Client: The target is an SH3-like domain-containing protein from Alphaproteobacteria.

Target sequence: MLAVAVAVVVAVPAAAQDPGAADEGPVTGPSGLPLPRFVSLGSNKVNLRIGPGIRYPVAWVYQRKGLPLEILRESEDWRNVRDPAGATGWMHRNMLSSGTRTAVVIGEIRQPLLRRPAADAEPVAEVEPGVVVTLLQCPLDGLHCRVETDRFQGWLARGALWGIHDSEAIE

Starting binder: RPVILPPEPVAVPQMDVIVLVVRVRGRERVVTVPPASADADAVRREVRRLAERDPDIRRDLPDVIRQAVRKLDRLRRFHRF

Consultant: All structures and binding effects here are computed predictions, not measurements.

Client: The first mutant changes binder Met15 to Trp. This loop methionine rests on target Val58 and Ala59. True or false: relative to the starting design, our template, this is predicted to favor binding.

Consultant: False; it is predicted to disfavor binding heavily. No reliable bound arrangement emerges, perhaps because a rigid indole cannot fit where flexible methionine does.

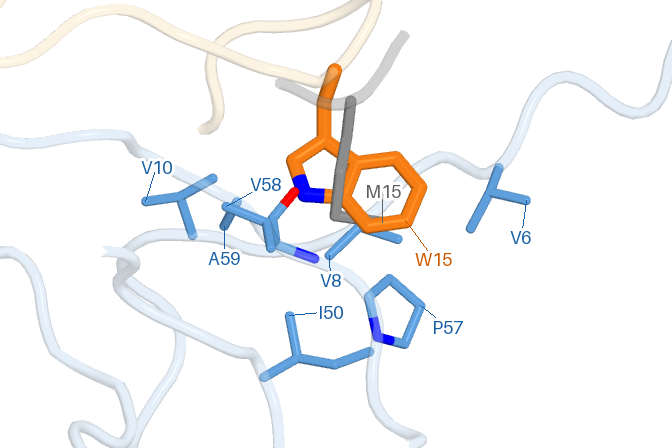
Met15 to Trp near target Ile50, Val58 and Ala59, with the old side chain gray, the new one orange and target residues blue. The close-ups each come from a single predicted structure, whose polar contacts are dashed; the discussion ignores those that don't recur across predictions.

Client: Next are Gln14 to Ala and His79 to Arg. Gln14 lies along target Val58 through Val61; His79 touches target Trp60 and hydrogen-bonds to Asp83. Would this mutant be expected to bind less well than the template?

Consultant: Yes, much weaker binding is predicted. The binder has no dependable placement, and either replacement could be responsible.

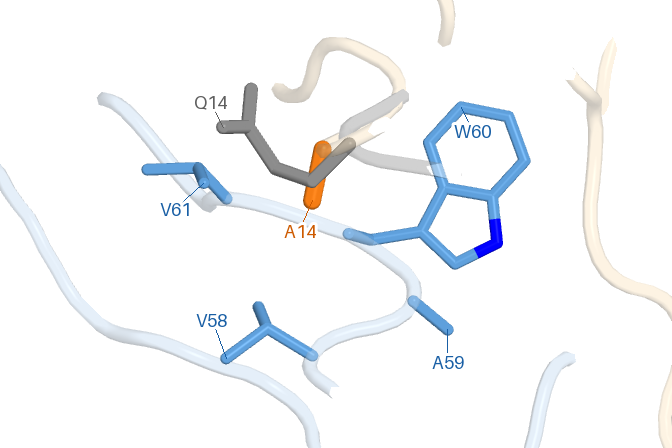
Gln14 to Ala beside target Val58 through Val61.

Client: Binder Val17, in a loop, and Asp73, in the second helix, lack steady target contacts. So if I introduce Val17 to Thr and Asp73 to Arg, does predicted binding go down?

Consultant: No, it goes up, and this mutant becomes the template. Neither new residue contacts the target steadily. Binder Arg74 gains a hydrogen bond to target Pro84's backbone, while Arg77 trades its bond to target Gly107 for packing on Pro129. The helix may settle differently, but neither replacement can be credited alone.

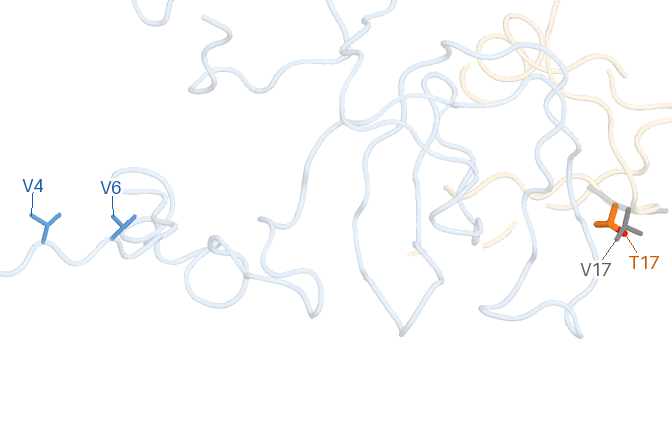
Val17 to Thr near target Val4 and Val6.

Client: Take Met15 to Ala, at target Val58 and Ala59, with Glu52 to Arg, in the first helix and without steady target contact. True or false: the pair is predicted to favor binding.

Consultant: False; predicted binding falls sharply. Ala15 only grazes those residues, and neighboring Gln14 loses packing on target Ala59 and Trp60. Lost hydrophobic surface is a plausible cause, though Arg52, still making no steady contact, could contribute.

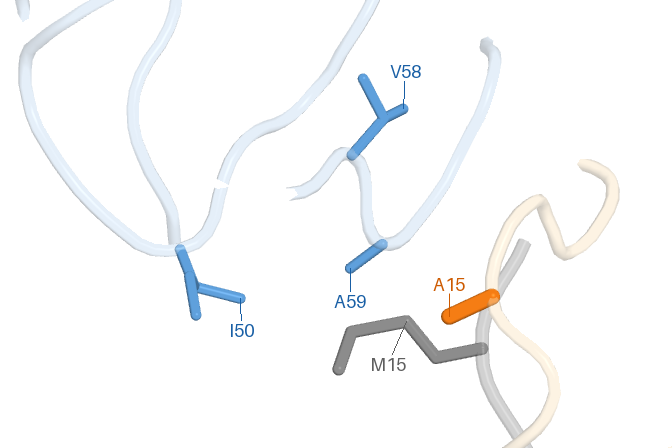
Met15 to Ala near target Ile50, Val58 and Ala59.

Client: Now Ile4 to Tyr and Val12 to Tyr. Loop residue Ile4 nestles among target Ala125, Val127, Val131, Thr149 and Phe152, with backbone hydrogen bonds to Glu126 and Glu128. Strand residue Val12 pairs with target Val61's backbone and touches Gln63. Would weaker binding be expected?

Consultant: Yes, far weaker binding is predicted. Tyr12 keeps valine's contacts, but Tyr4 loses the pocket and the backbone bonds. That suggests the pocket cannot accommodate tyrosine, although the replacements are not separated.

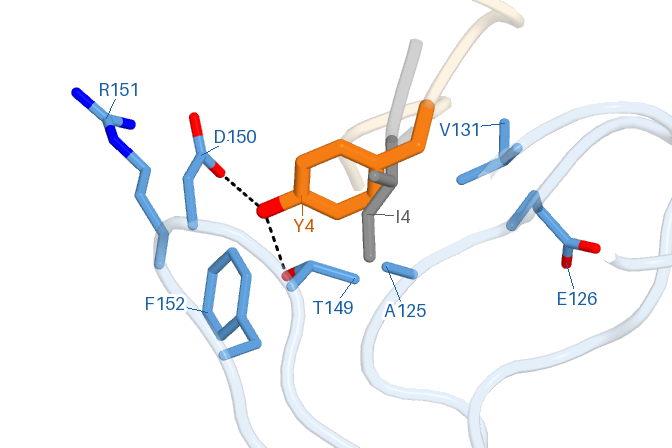
Ile4 to Tyr near target Ala125, Val131, Thr149 and Phe152.

Client: In this template, His79 touches target Trp60 and hydrogen-bonds to Tyr62 and Asp83. So if I introduce His79 to Arg alone, does predicted binding go down?

Consultant: Yes, it drops steeply, with no credible docking. Arginine could in principle pair with aspartate, but this site seems to need histidine's compact ring and hydrogen-bond geometry.

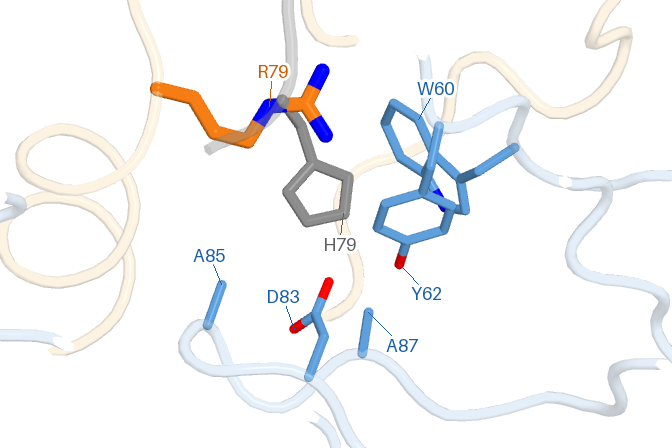
His79 to Arg, laid onto the earlier design's pose, near target Trp60, Tyr62 and Asp83.

Client: Consider Ile4 to Lys and Leu5 to Ile. Ile4 fills its hydrophobic pocket, and Leu5 leans on target Glu128. True or false: these are predicted to favor binding.

Consultant: False; they are predicted to disfavor it greatly. The chain slips by one residue: Ile5 takes over much of the pocket and the backbone bonds, while Lys4 lands near the like-charged target Arg110. Binder Arg1 also loses its packing. The pocket apparently selects an aliphatic side chain even at the cost of shifting its neighbors.

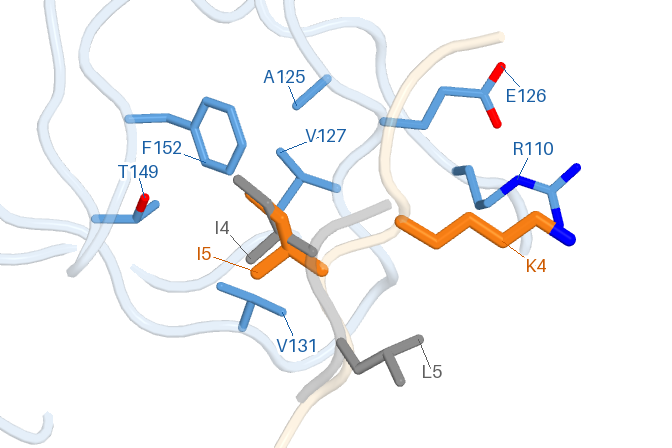
Ile4 to Lys and Leu5 to Ile near target Arg110, Val127, Val131 and Phe152.

Client: What about Met15 to Ile alone, at target Val58 and Ala59? Would this mutant be expected to bind less well?

Consultant: Yes, much weaker binding is expected. Ile15 retains Ala59 but misses Val58. With tryptophan and alanine also faring badly, the likely need is a long, unbranched side chain; hydrophobicity alone seems insufficient.

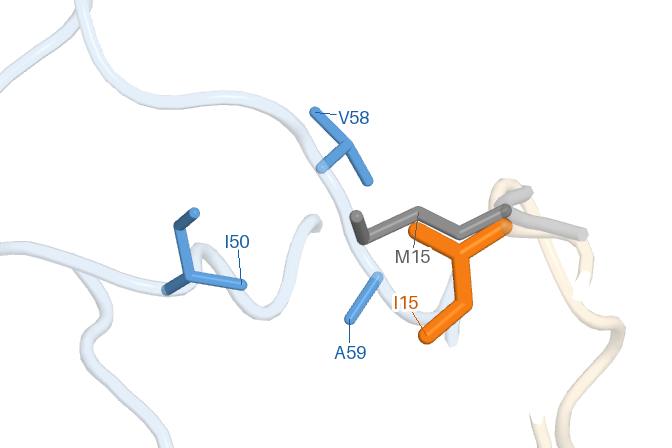
Met15 to Ile near target Ile50, Val58 and Ala59.

Client: Binder Val12 pairs with target Val61 and packs against Gln63. So if I introduce Val12 to Ser, does predicted binding go down?

Consultant: Yes, it drops. The backbone bond survives, but the Gln63 packing goes, as does binder Ala11's contact with target Trp60. Serine probably offers too little surface and supports a strand less well.

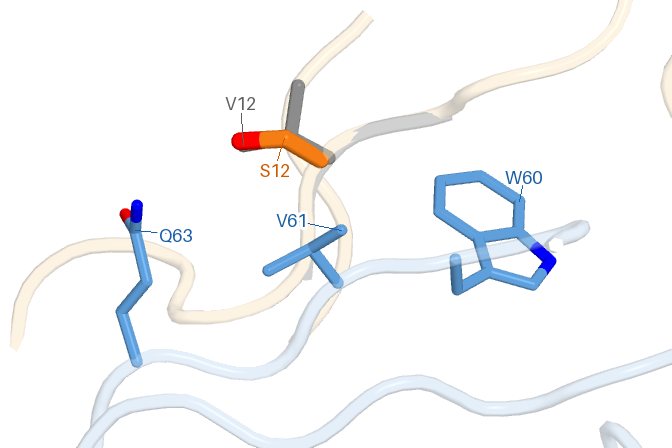
Val12 to Ser beside target Trp60, Val61 and Gln63.

Client: True or false: Val12 to Met, at that same site, is predicted to favor binding.

Consultant: False; predicted binding weakens. Met12 keeps both contacts, so they don't explain the result. Elsewhere, binder Arg1 loses a salt bridge to target Glu126, and His79 its bond to Tyr62. Valine's branched, strand-favoring shape may matter.

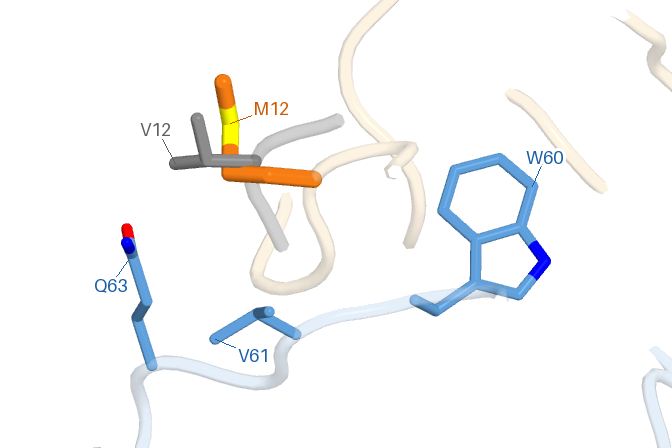
Val12 to Met beside target Trp60, Val61 and Gln63.

Client: Binder Phe78, in the second helix, lies against target Leu67, Pro84, Ala85, Val104 and Gly130. Would the Phe78 to Leu mutant be expected to bind less well?

Consultant: Yes, far weaker binding is predicted. Leu78 picks up target Asp83 but no longer reaches Val104 or Gly130. The broad aromatic ring seems necessary to span this mostly nonpolar patch.

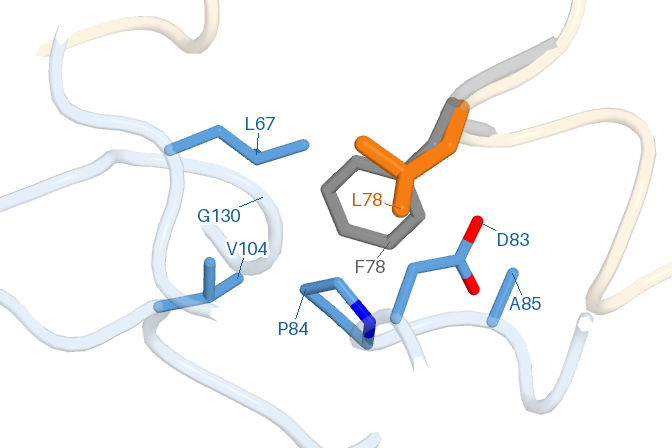
Phe78 to Leu among target Leu67, Pro84, Ala85, Val104 and Gly130.

Client: Lys71, in the same helix, has no steady target contact. So if I introduce Lys71 to Phe, does predicted binding go down?

Consultant: No, it rises substantially, and this becomes the template. Phe71 settles onto target Gly86, whose lack of a side chain probably lets the ring lie against the backbone. Binder Arg74 and Leu75 now pack on target Ala85, and Arg74's hydrogen bond moves there from Pro84.

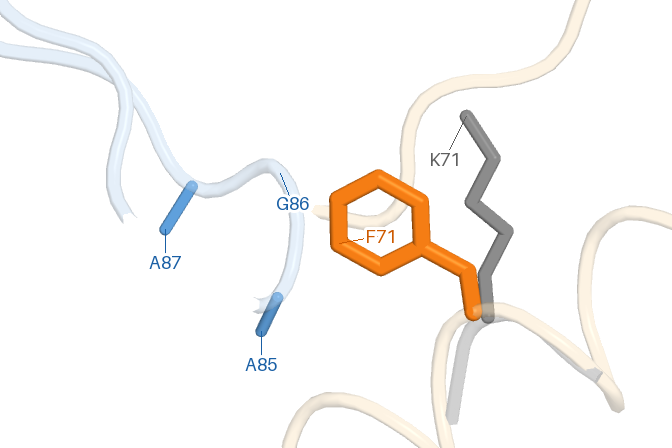
Lys71 to Phe near target Ala85, Gly86 and Ala87.

Client: Next, Val12 to Ala and Phe71 to Val. Val12 now packs on target Val61 and Gln63, and Phe71 covers Gly86. True or false: the pair is predicted to favor binding.

Consultant: False; predicted binding suffers badly. Ala12 keeps only its backbone bond, and Val71 touches target Val9 instead of Gly86. Both smaller side chains give up packing, so both may contribute.

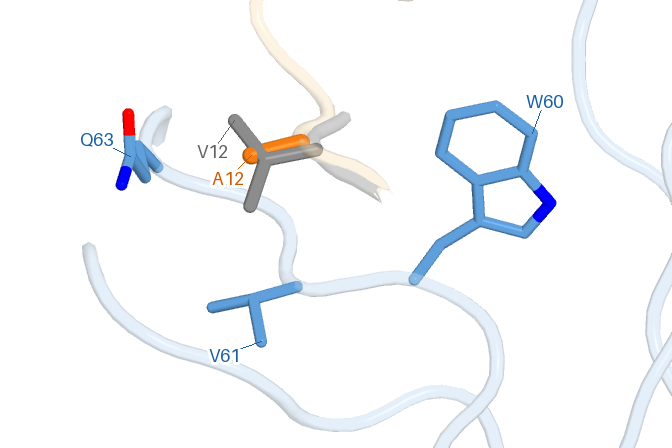
Val12 to Ala, with the old binder laid onto the new pose, near target Trp60, Val61 and Gln63.

Client: Val21, in the binder's second strand, has no steady target contact. Would the Val21 to Pro mutant be expected to bind less well?

Consultant: No, comparable binding is expected, and the template stays. Pro21 makes no steady contact either, though binder Leu75 loses touch with target Ala85. Proline often disrupts strands, but distance from the interface may spare predicted binding here.

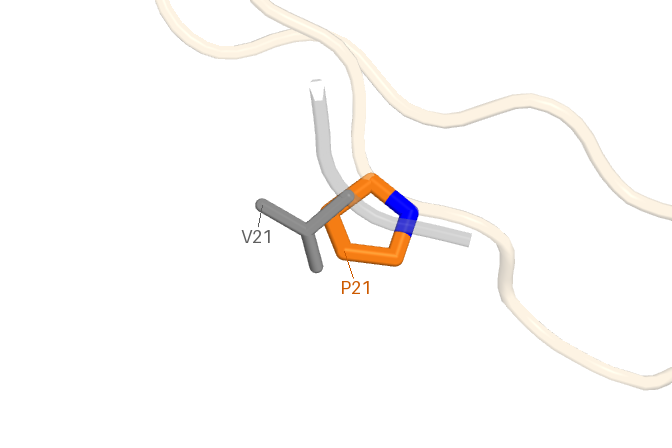
Val21 to Pro, with no target residue close enough to draw.

Client: Binder Arg77, in the second helix, rests on target Pro129 and Gly130. So if I introduce Arg77 to Glu, does predicted binding go down?

Consultant: Yes, it drops sharply. Glu77 merely brushes target Gly107 and Pro129, and binder Phe78 loses target Leu67. Glutamate is shorter, and its charge may be unwelcome near target Glu108, which forms a salt bridge with Arg77 in the starting design.

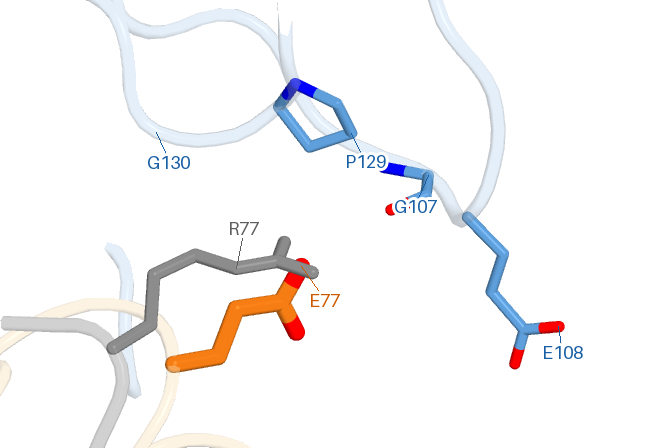
Arg77 to Glu near target Gly107, Glu108, Pro129 and Gly130.

Client: Take Phe71 to Lys, at target Gly86, with His79 to Val, at target Trp60 and Asp83. True or false: these are predicted to favor binding.

Consultant: False; they are predicted to disfavor it strongly, leaving no trustworthy bound structure. Earlier templates dock with Lys71, which points to Val79 for that loss, presumably because valine's side chain cannot hydrogen-bond to Asp83.

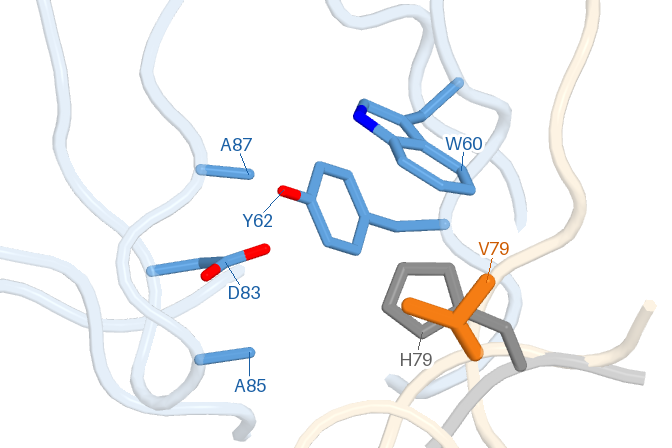
His79 to Val near target Trp60, Tyr62 and Asp83.

Client: Which design comes out best?

Consultant: The one carrying Val17 to Thr, Lys71 to Phe and Asp73 to Arg. It is predicted to bind far better than the start, with a confidently modelled interface.

Final binder: RPVILPPEPVAVPQMDTIVLVVRVRGRERVVTVPPASADADAVRREVRRLAERDPDIRRDLPDVIRQAVRFLRRLRRFHRF

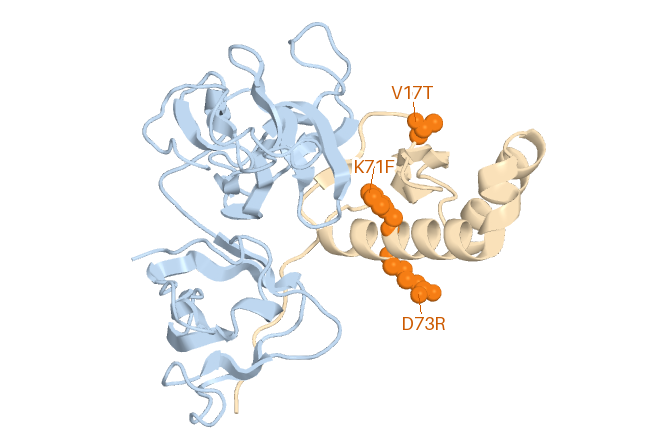
The whole final complex, with the target pale blue, the binder pale orange and side chains that differ from the start as orange spheres.

Client: What does this target want from a binder?

Consultant: The predictions favor an extended chain making backbone hydrogen bonds to target Glu126, Glu128, Ala59, Val61 and Gln63. Along it, they prefer aliphatic Ile4 in the pocket by target Val127 and Phe152, branched Val12 beside Gln63, and long, flexible Met15 over Val58 and Ala59.

Around the binder's second helix, they favor aromatic Phe71 on target Gly86, long, positive Arg77 by Pro129, broad Phe78 reaching Val104, and hydrogen-bonding His79 between Trp60 and Asp83. Thr17 and Arg73 are supported only as a pair.

They argue against charge or bulk at binder position 4, reshaping 12 or 15, shrinking the rings at 71 or 78, an acid at 77, and arginine or valine at 79.